Mutations in a minibinder against invasion associated locus B protein

The target is the invasion associated locus B (IalB) protein from Hyphomicrobiales.

Target sequence: MAVNLKGVLTGGIIAAMAAVGFAGASIAQNAQAEDAWVKVCNTDPKSKKEFCLITQELRTDTGQFLAQAVVREVTGESRKLLHLAVPPGMLIQPGLRVQVDGGKQDEAKYTICFPNACIAEMVIDENFIGNLKKGGKLIVTTLNQQGKARPFDLTLKGFTRIYDGEAIKPEELQAKQERLQSELQKRAEAARQKLIEQQRQANQ

Starting minibinder sequence: QSREEQIRAIRKAIKEAEEYYEKFMKELKDGDDGKDGKDGEEASQQRQFMIFFAKRFHRDMMSELKQALKALEQ

Predicted starting complex, target first:
């Protein structure tokens, strides 16, 4: 599906982000839930087949988005997709490098950008899933506008259990999302107050 | 930029983000052209995936805008 949404969403939402001037703080840690990976499944209304997204988001302590990985599959089919979302402003033509630990580097190609993230994808199979189950890290490497590589390390801890397990129920997912949102808001507010206090002390 | 101008810009950005999100979601849900077979199934799967990302990134944008607004209104 190639929808003609890039111009409308990109123009409006980019202008909104630029108007508020969100310059992110540099934070090394991600916000943690019990498990880094979550499995969400829905029934496709046309085929009636179940499709599942097995996903992890990497964020700073203040909630700033860093990266997201999504394994997309249809139950009973062997062909799968890996989607990778990263911050915008990266070089598009080289794509993303994708690697499990020190293994083979693969390339994911960018397909669409939202104002706050661009998405790349690659086709994967059961062998790649096996690599994820055996690995410790999924490493996603972007190139910024200066051509510098920036790796994002996504933990594979818990991937096997979540991938092989039941999908999270909708009410449990909603509760998990609300708790995470509240925790990230509290951390972002605490970090903001700390910066304000540091600035006040520096001006004394 | 004055604090009042920044508040006004963020409120406008929130409104615009909500309007674009609703339009985007409507176009995704209305985009099924009735294709059958494998082509229709693949289009449906892609639409469900796009809905997943659209909801996810809209949630992030609204959270950031609302937090910025709260910080300025204190």
């Amino acid at each position: 599906m190639a929808v003609n949404l890039k111009g409308v969403l990109t123009g409006g939402i980019i202008a909104a982000m630029a108007a508020v001037g969100f310059a992110g703080a540099s934070i090394a840690q991600n916000a943690q839930a019990e498990d880094a990976w979550v499995k969400v499944c829905n029934t496709d209304p046309k085929s009636k087949k179940e499709f599942c997204l097995i996903t992890q988001e990497l964020r700073t302590d203040t909630g700033q988005f860093l990266a997201q990985a999504v394994v997309r599959e249809v139950t009973g089919e062997s062909r799968k997709l890996l989607h990778l979302a990263v911050p915008p402003g990266m070089l598009i033509q080289p794509g993303l490098r994708v690697q499990v630990d020190g293994g083979k580097q693969d390339e994911a190609k960018y397909t669409i950008c939202f104002p706050n993230a661009c998405i790349a994808e690659m086709v994967i199979d059961e062998n790649f899933i096996g690599n994820l189950k055996k690995g410790g890290k999924l490493i996603v490497t972007t190139l910024n506008q200066q051509g510098k590589a920036r790796p994002f390390d996504l933990t594979l801890k818990g991937f096997t259990r979540i991938y092989d397990g039941e999908a999270i129920k909708p009410e449990e997912l909603q509760a998990k999302q609300e708790r995470l949102q509240s925790e990230l808001q509290k951390r972002a507010e605490a970090a903001r107050q700390k910066l304000i206090e540091q600035q006040r002390q520096a001006n004394q | 930029q004055s604090r009042e101008e920044q508040i006004r810009a963020i409120r406008k950005a929130i409104k615009e983000a909500e309007e674009y999100y609703e339009k985007f979601m409507k176009e995704l849900k209305d985009g099924d052209d009735g294709k059958d077979g494998k082509d229709g199934e693949e289009a449906s799967q892609q639409r469900q995936f796009m809905i997943f990302f659209a909801k996810r990134f809209h949630r992030d944008m609204m959270s950031e805008l609302k937090q910025a607004l709260k910080a300025l209104e204190q």

All the structures and binding effects described here are computed predictions, not measurements.

The first variant changes Gln45 to Tyr, Arg56 to Ser and Asp60 to Asn in the binder's second helix, and the modelled interface improves over the start. Gln45 only grazes the target, whereas the tyrosine lies against target Asp44, Ser47, Phe51, Arg72 and Val74 and hydrogen bonds to Ser47 and Glu77. Ser56 trades a salt bridge with target Glu57 for a hydrogen bond and removes a positive charge from beside target Arg59. Asn60 hydrogen bonds to that arginine in place of a salt bridge. Added packing and reduced repulsion could both help, but their effects cannot be separated. This variant becomes the running best.

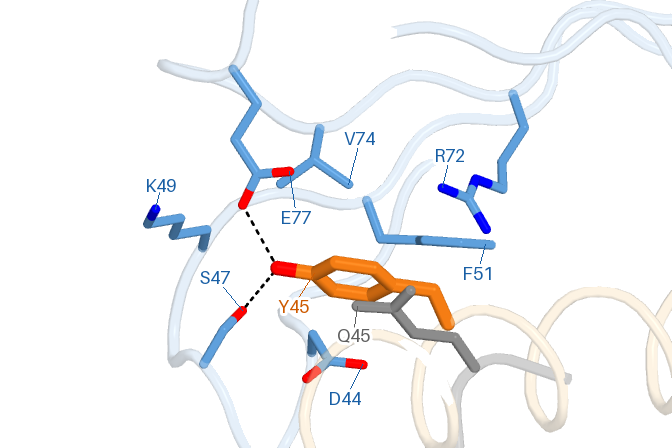
Gln45 to Tyr, with the old side chain gray, the new one orange and target residues, including Asp44, Ser47, Phe51 and Glu77, blue. In every panel, a dashed line is a polar contact in that particular model; a bond that most other predictions lack is treated as absent in the text.

With Phe57 to Leu, also in the second helix, the modelled interface improves again. The phenylalanine rests against target Phe65, Ala85, Asn116 and Ala117. Leucine keeps Phe65 and Ala117, reaches target Phe114 and recovers a backbone hydrogen bond to Asn116 seen in the starting design. Binder Phe24 and Met50 also pick up target Phe114 and Ile112, respectively, so a smaller hydrophobic side chain may let both helices settle better. Leu57 is carried forward.

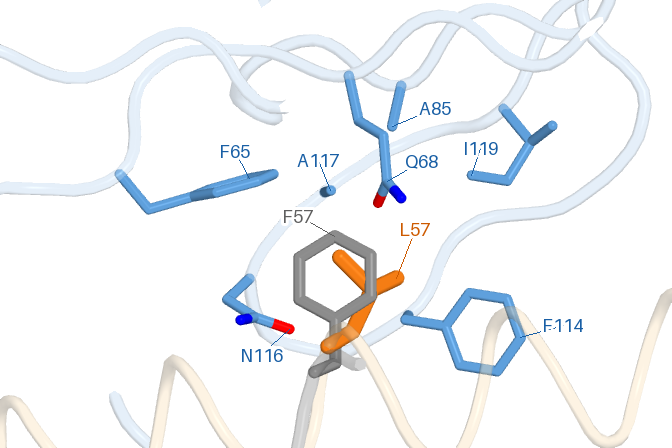
Phe57 to Leu among target Phe65, Phe114, Asn116 and Ala117.

Next come Ser44 to Gln, Gln48 to Met and Glu64 to His, along the same helix, and the modelled interface deteriorates sharply. In the running best, binder Ser44 and Gln48 hydrogen bond to target Asp44, and binder Glu64 to the backbone of target Phe65. These bonds all disappear: Gln44 hardly reaches Asp44, Met48 offers only packing against Asp44 and target Phe51, and His64 leans on target Gln64. Binder Tyr45 also loses its bond to target Glu77. Losing these polar links probably outweighs a new salt bridge from binder Glu41 to target Lys49, though no single mutation can be blamed. None is kept.

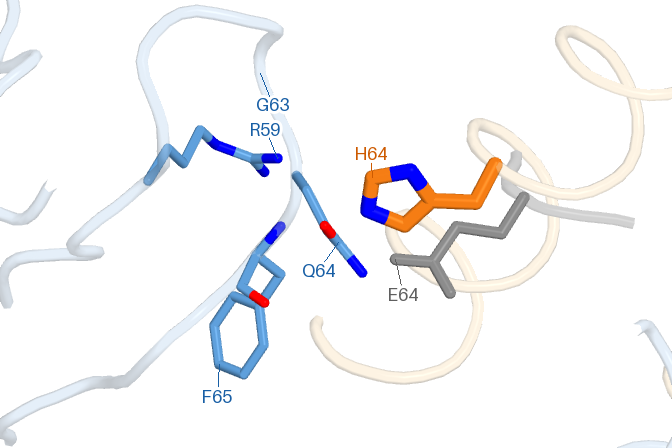
Glu64 to His near target Arg59, Gly63, Gln64 and Phe65.

Changing Tyr20 to Trp, in the first helix, leaves the modelled interface about the same. The tyrosine touches target Pro115, and the larger indole adds target Leu9 and Phe114. The extra hydrophobic contact brings no clear predicted benefit, so Tyr20 stays.

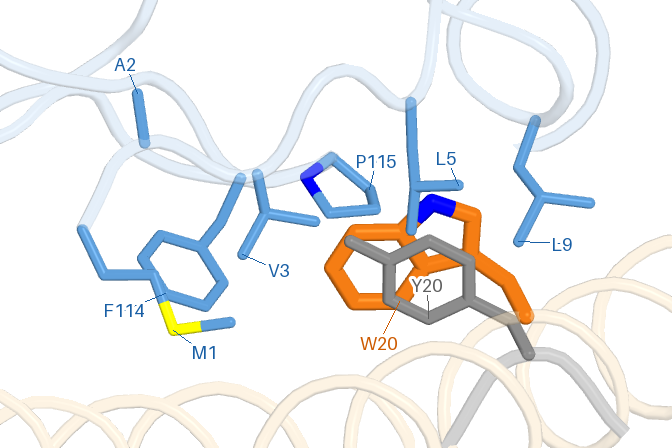
Tyr20 to Trp beside target Leu9, Phe114 and Pro115.

The mutation Phe53 to Met, midway along the second helix, improves the modelled interface. The ring contacts target Gln68, Val70, His83, Ala85 and Ile119, of which methionine retains only Gln68 and Ile119. Its neighbours gain, however: binder Phe49 now meets target Val70 and Ile119, and binder Ala54 meets target Phe114. A plausible reading is that the flexible chain keeps the site hydrophobic while giving the surrounding residues room to seat. Met53 joins the running best.

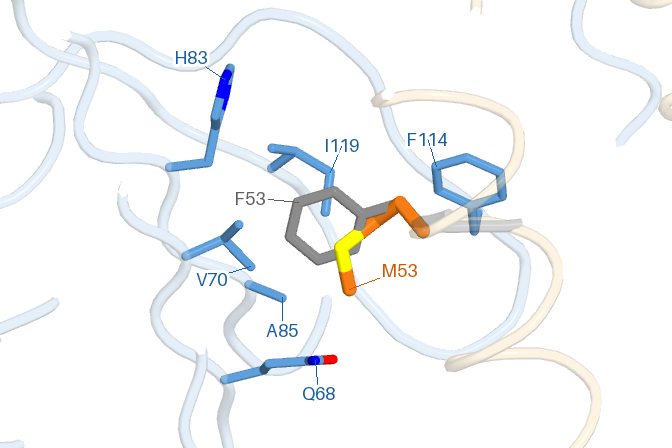
Phe53 to Met facing target Gln68, Val70, His83 and Ile119.

A variant combining Glu19 to Asp and Tyr20 to Trp in the first helix with Met61 to Leu in the second makes little difference to the modelled interface. Neither acid at position 19 holds a lasting contact. Trp20 adds target Leu5 and Phe114, while Leu61 keeps target Asn116 but gives up Ile13 and Pro115. From this variant alone, the changes could be cancelling or simply unimportant. The running best stands.

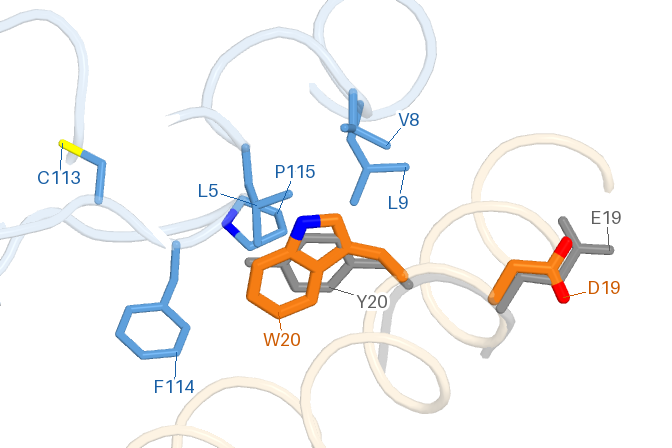
Tyr20 to Trp and Glu19 to Asp, with target Leu5, Val8, Phe114 and Pro115.

Tyr20 to Trp by itself, now alongside Met53, leaves the modelled interface essentially unchanged. The indole keeps the tyrosine's contacts with target Val8 and Pro115 and extends to Leu5 and Phe114, while binder Phe52 slips off target Val70. Extra ring surface again earns nothing clear, and the mutation is dropped.

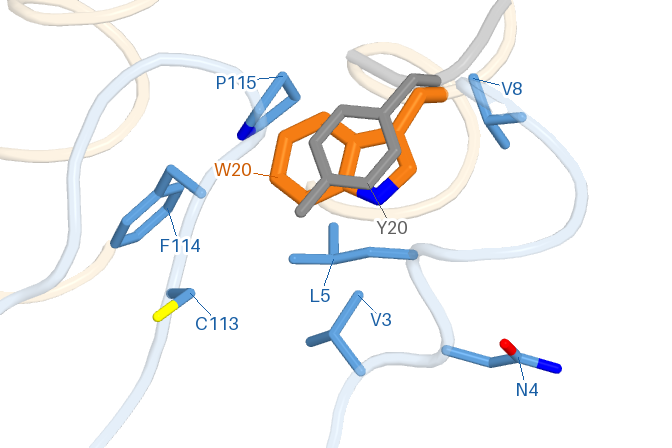
Tyr20 to Trp near target Leu5, Val8, Phe114 and Pro115.

With Met61 to Leu alone, the modelled interface holds steady. The shorter, branched chain stays on target Asn116 but no longer reaches Ile13 or Pro115, so those contacts appear dispensable. This also argues against a sizeable gain and loss cancelling in the combined variant. Met61 remains.

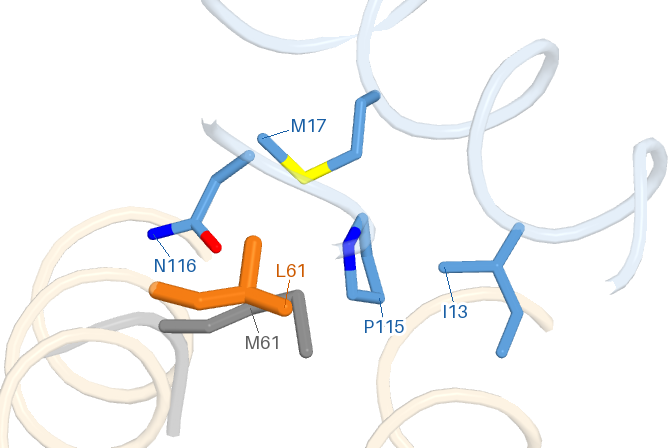
Met61 to Leu beside target Ile13, Met17, Pro115 and Asn116.

Shortening Gln46 to Asn in the second helix has no appreciable effect on the modelled interface. Glutamine skims target Met1, Arg72 and His83, whereas asparagine hydrogen bonds to Arg72. That arginine already pairs with binder Glu42, which may limit the value of another partner. The running best keeps Gln46.

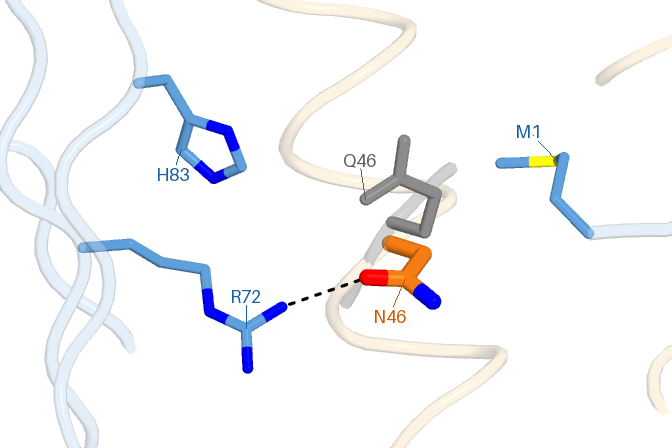
Gln46 to Asn with target Met1, Arg72 and His83.

In the loop between the binder's helices, Asp33 to Glu leaves the modelled interface much as it is. Both acids make only glancing contact with target Lys46, so the added methylene produces no firm charge pair. The mutation is not adopted.

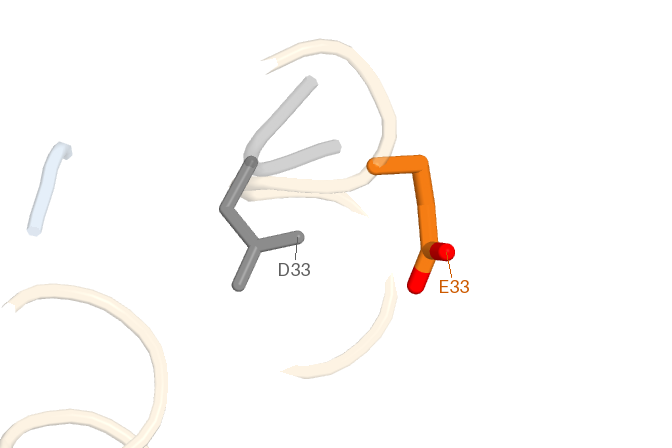
Asp33 to Glu, with the old binder laid onto the new pose and no target residue close enough to draw.

Ile51 to Lys, in the second helix, neither improves nor worsens the modelled interface noticeably. Neither side chain engages the target steadily, which probably explains why a charge can replace a hydrophobic group. Elsewhere, binder Lys35 loses its backbone hydrogen bond to target Lys46 without evident cost. Ile51 is retained.

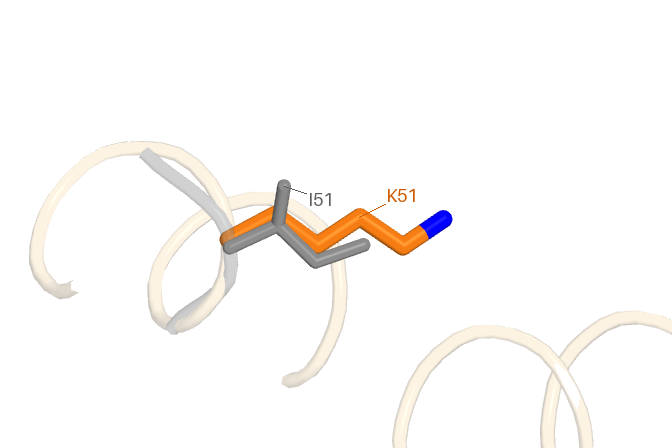
Ile51 to Lys, with no target residue near enough to be shown.

Another variant brings together Tyr20 to Trp and Lys26 to Gln in the first helix and Gln46 to Asn in the second, and the modelled interface stays level. Trp20 adds target Ile13 and Phe114, and position 26 has no stable partner before or after. Asn46 merely brushes target Arg72 this time, suggesting that its earlier hydrogen bond is fragile. None of the three is carried forward.

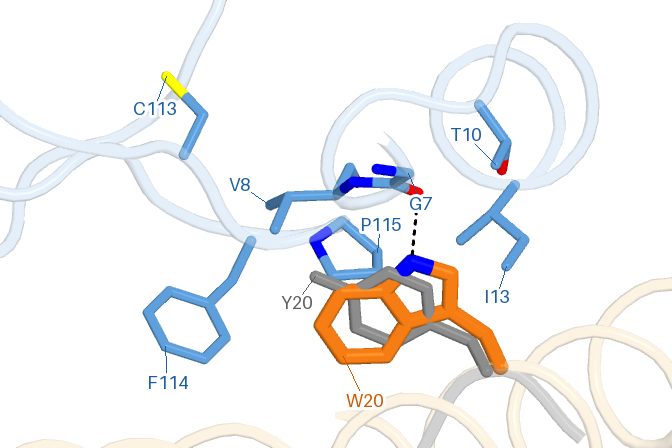
Tyr20 to Trp among target Val8, Ile13, Phe114 and Pro115.

Toward the end of the second helix, Gln67 to Leu gives about the same modelled interface. Glutamine lies against Gln185 in a target helix, and leucine keeps that contact while adding target Leu184. Pairing leucines is chemically reasonable, but this patch may be too peripheral to matter. Gln67 stays.

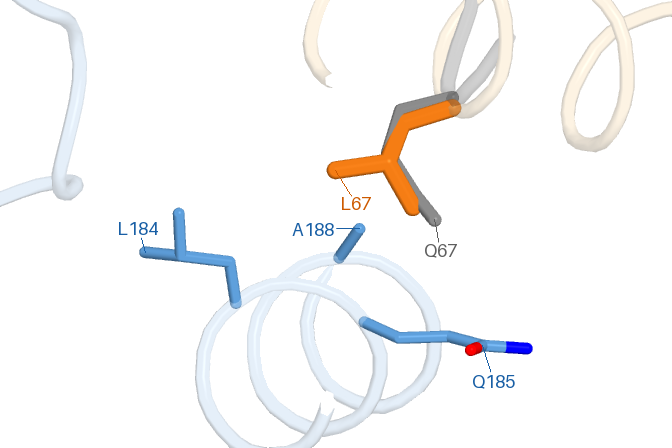
Gln67 to Leu opposite target Leu184, Gln185 and Ala188.

The loop mutation Gly34 to Tyr produces no real change in the modelled interface. Despite its size, the tyrosine only skirts target Lys46, as the glycine does. Unlike Tyr45, this ring finds no surface to lie on, and it is not kept.

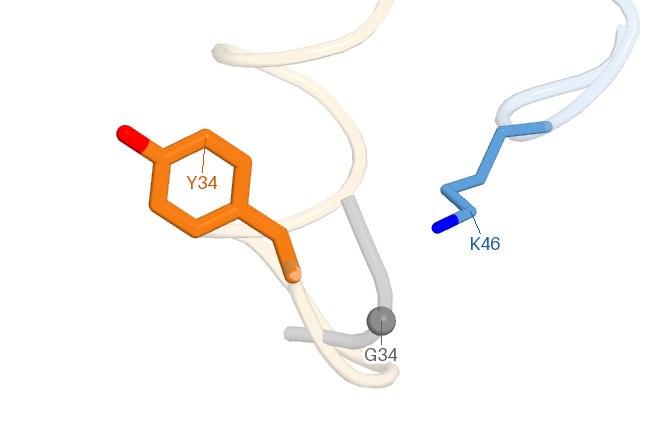
Gly34 to Tyr near target Lys46.

After Glu27 to Phe in the first helix, the modelled interface is comparable to that of the running best. The glutamate makes faint contact with target Val3 and Asn4, and the phenylalanine has no persistent partner. There seems to be little here to lose or to bury, and Glu27 remains.

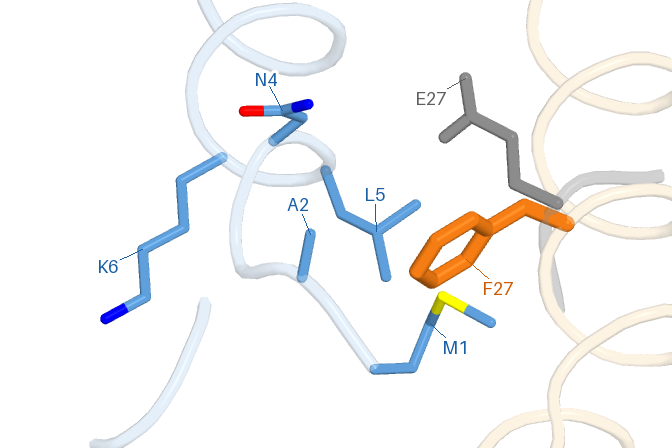
Glu27 to Phe with target Met1, Asn4, Leu5 and Lys6.

Changing Tyr20 to Val in the first helix leaves the modelled interface about as favorable as before. Valine gives up the contacts with target Val8 and Pro115, the binder shifts its pose, and binder Arg59 gains a hydrogen bond to target Gln177. Since both larger and smaller side chains are tolerated, position 20 probably contributes little, although the shift could mask a loss. Tyr20 is retained.

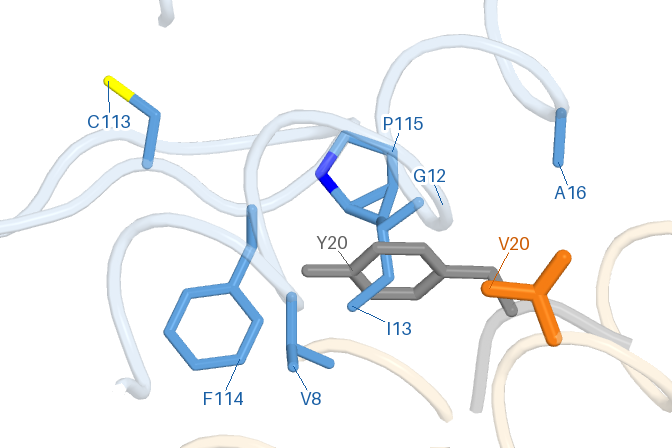
Tyr20 to Val beside target Val8, Ile13, Phe114 and Pro115.

With Met61 to Gln in the second helix, the modelled interface again holds level. The polar amide loses target Ile13 and only grazes Pro115 and Asn116, and binder Ser63 loses its hydrogen bond to target Gln181. Together with the leucine result, this suggests that the methionine's packing is not essential. The running best is unchanged.

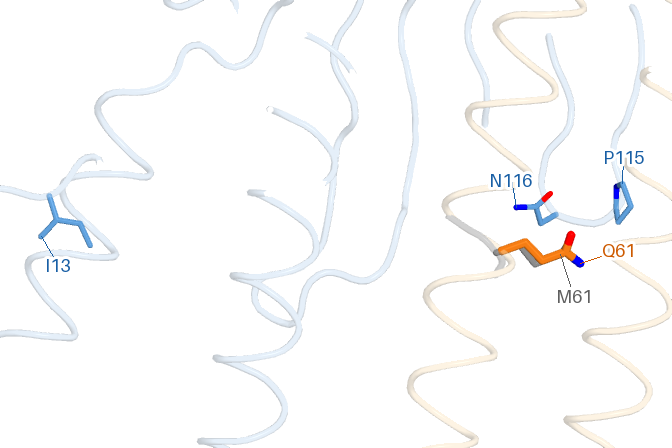
Met61 to Gln next to target Ile13, Pro115 and Asn116.

Leu65 to Phe, further along that helix, makes no clear difference to the modelled interface. Leucine has no regular target contact, while the ring reaches target Ala16 and Met17. Meanwhile binder Ser44 and Phe52 lose their packing against target Lys46 and Val70, respectively. The contacts do not reveal whether these changes offset each other, and the mutation is left out.

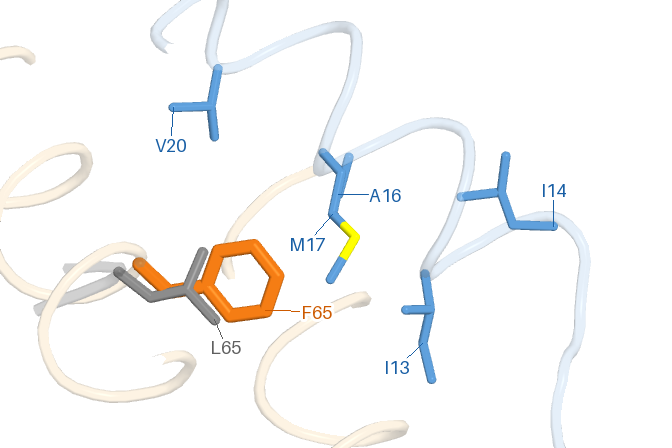
Leu65 to Phe near target Ile13, Ala16, Met17 and Val20.

The best design overall therefore carries Gln45 to Tyr, Phe53 to Met, Arg56 to Ser, Phe57 to Leu and Asp60 to Asn, all in the second helix. Its modelled interface improves greatly over the start and is predicted with confidence.

Final minibinder sequence: QSREEQIRAIRKAIKEAEEYYEKFMKELKDGDDGKDGKDGEEASYQRQFMIFMAKSLHRNMMSELKQALKALEQ

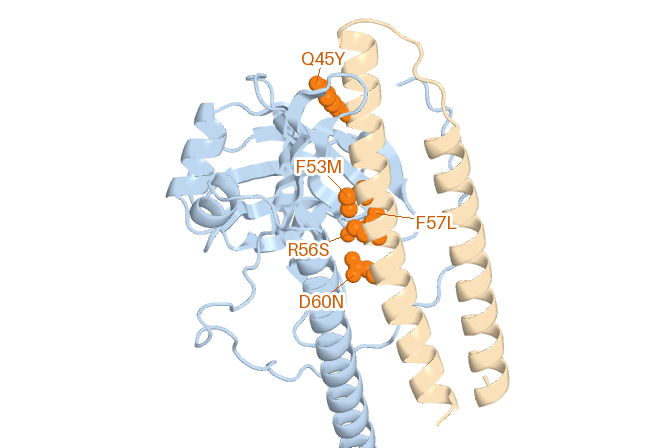
The whole final complex, with the target pale blue, the binder pale orange and the side chains that differ from the start as orange spheres.

Against this target, the predictions favor a binder helix laid across the strands and adjoining loops, with a hydrophobic centre of moderate bulk. Methionine at binder position 53, on target Gln68 and Ile119, and leucine at 57, on target Phe65, Phe114 and Ala117, are each preferred to phenylalanine. Binder Phe49, Met50 and Phe52 complete this patch, though no variant tests them.

On either side, the predictions favor well-matched polar groups. Tyrosine at binder position 45, which both packs and hydrogen bonds, is favored as a set with the small, neutral Ser56 and Asn60 facing target Glu57 and Arg59. Binder Ser44, Gln48 and Glu64 are best preserved together, apparently for their hydrogen bonds to target Asp44 and the Phe65 backbone.

The predictions argue against removing those bonds, against phenylalanine at 53 or 57 and, more tentatively, against a positive charge at 56 beside target Arg59. The substitutions tried in the binder's first helix, its loop and positions 46, 51, 61, 65 and 67 bring no clear gain in predicted binding, even when they add contacts.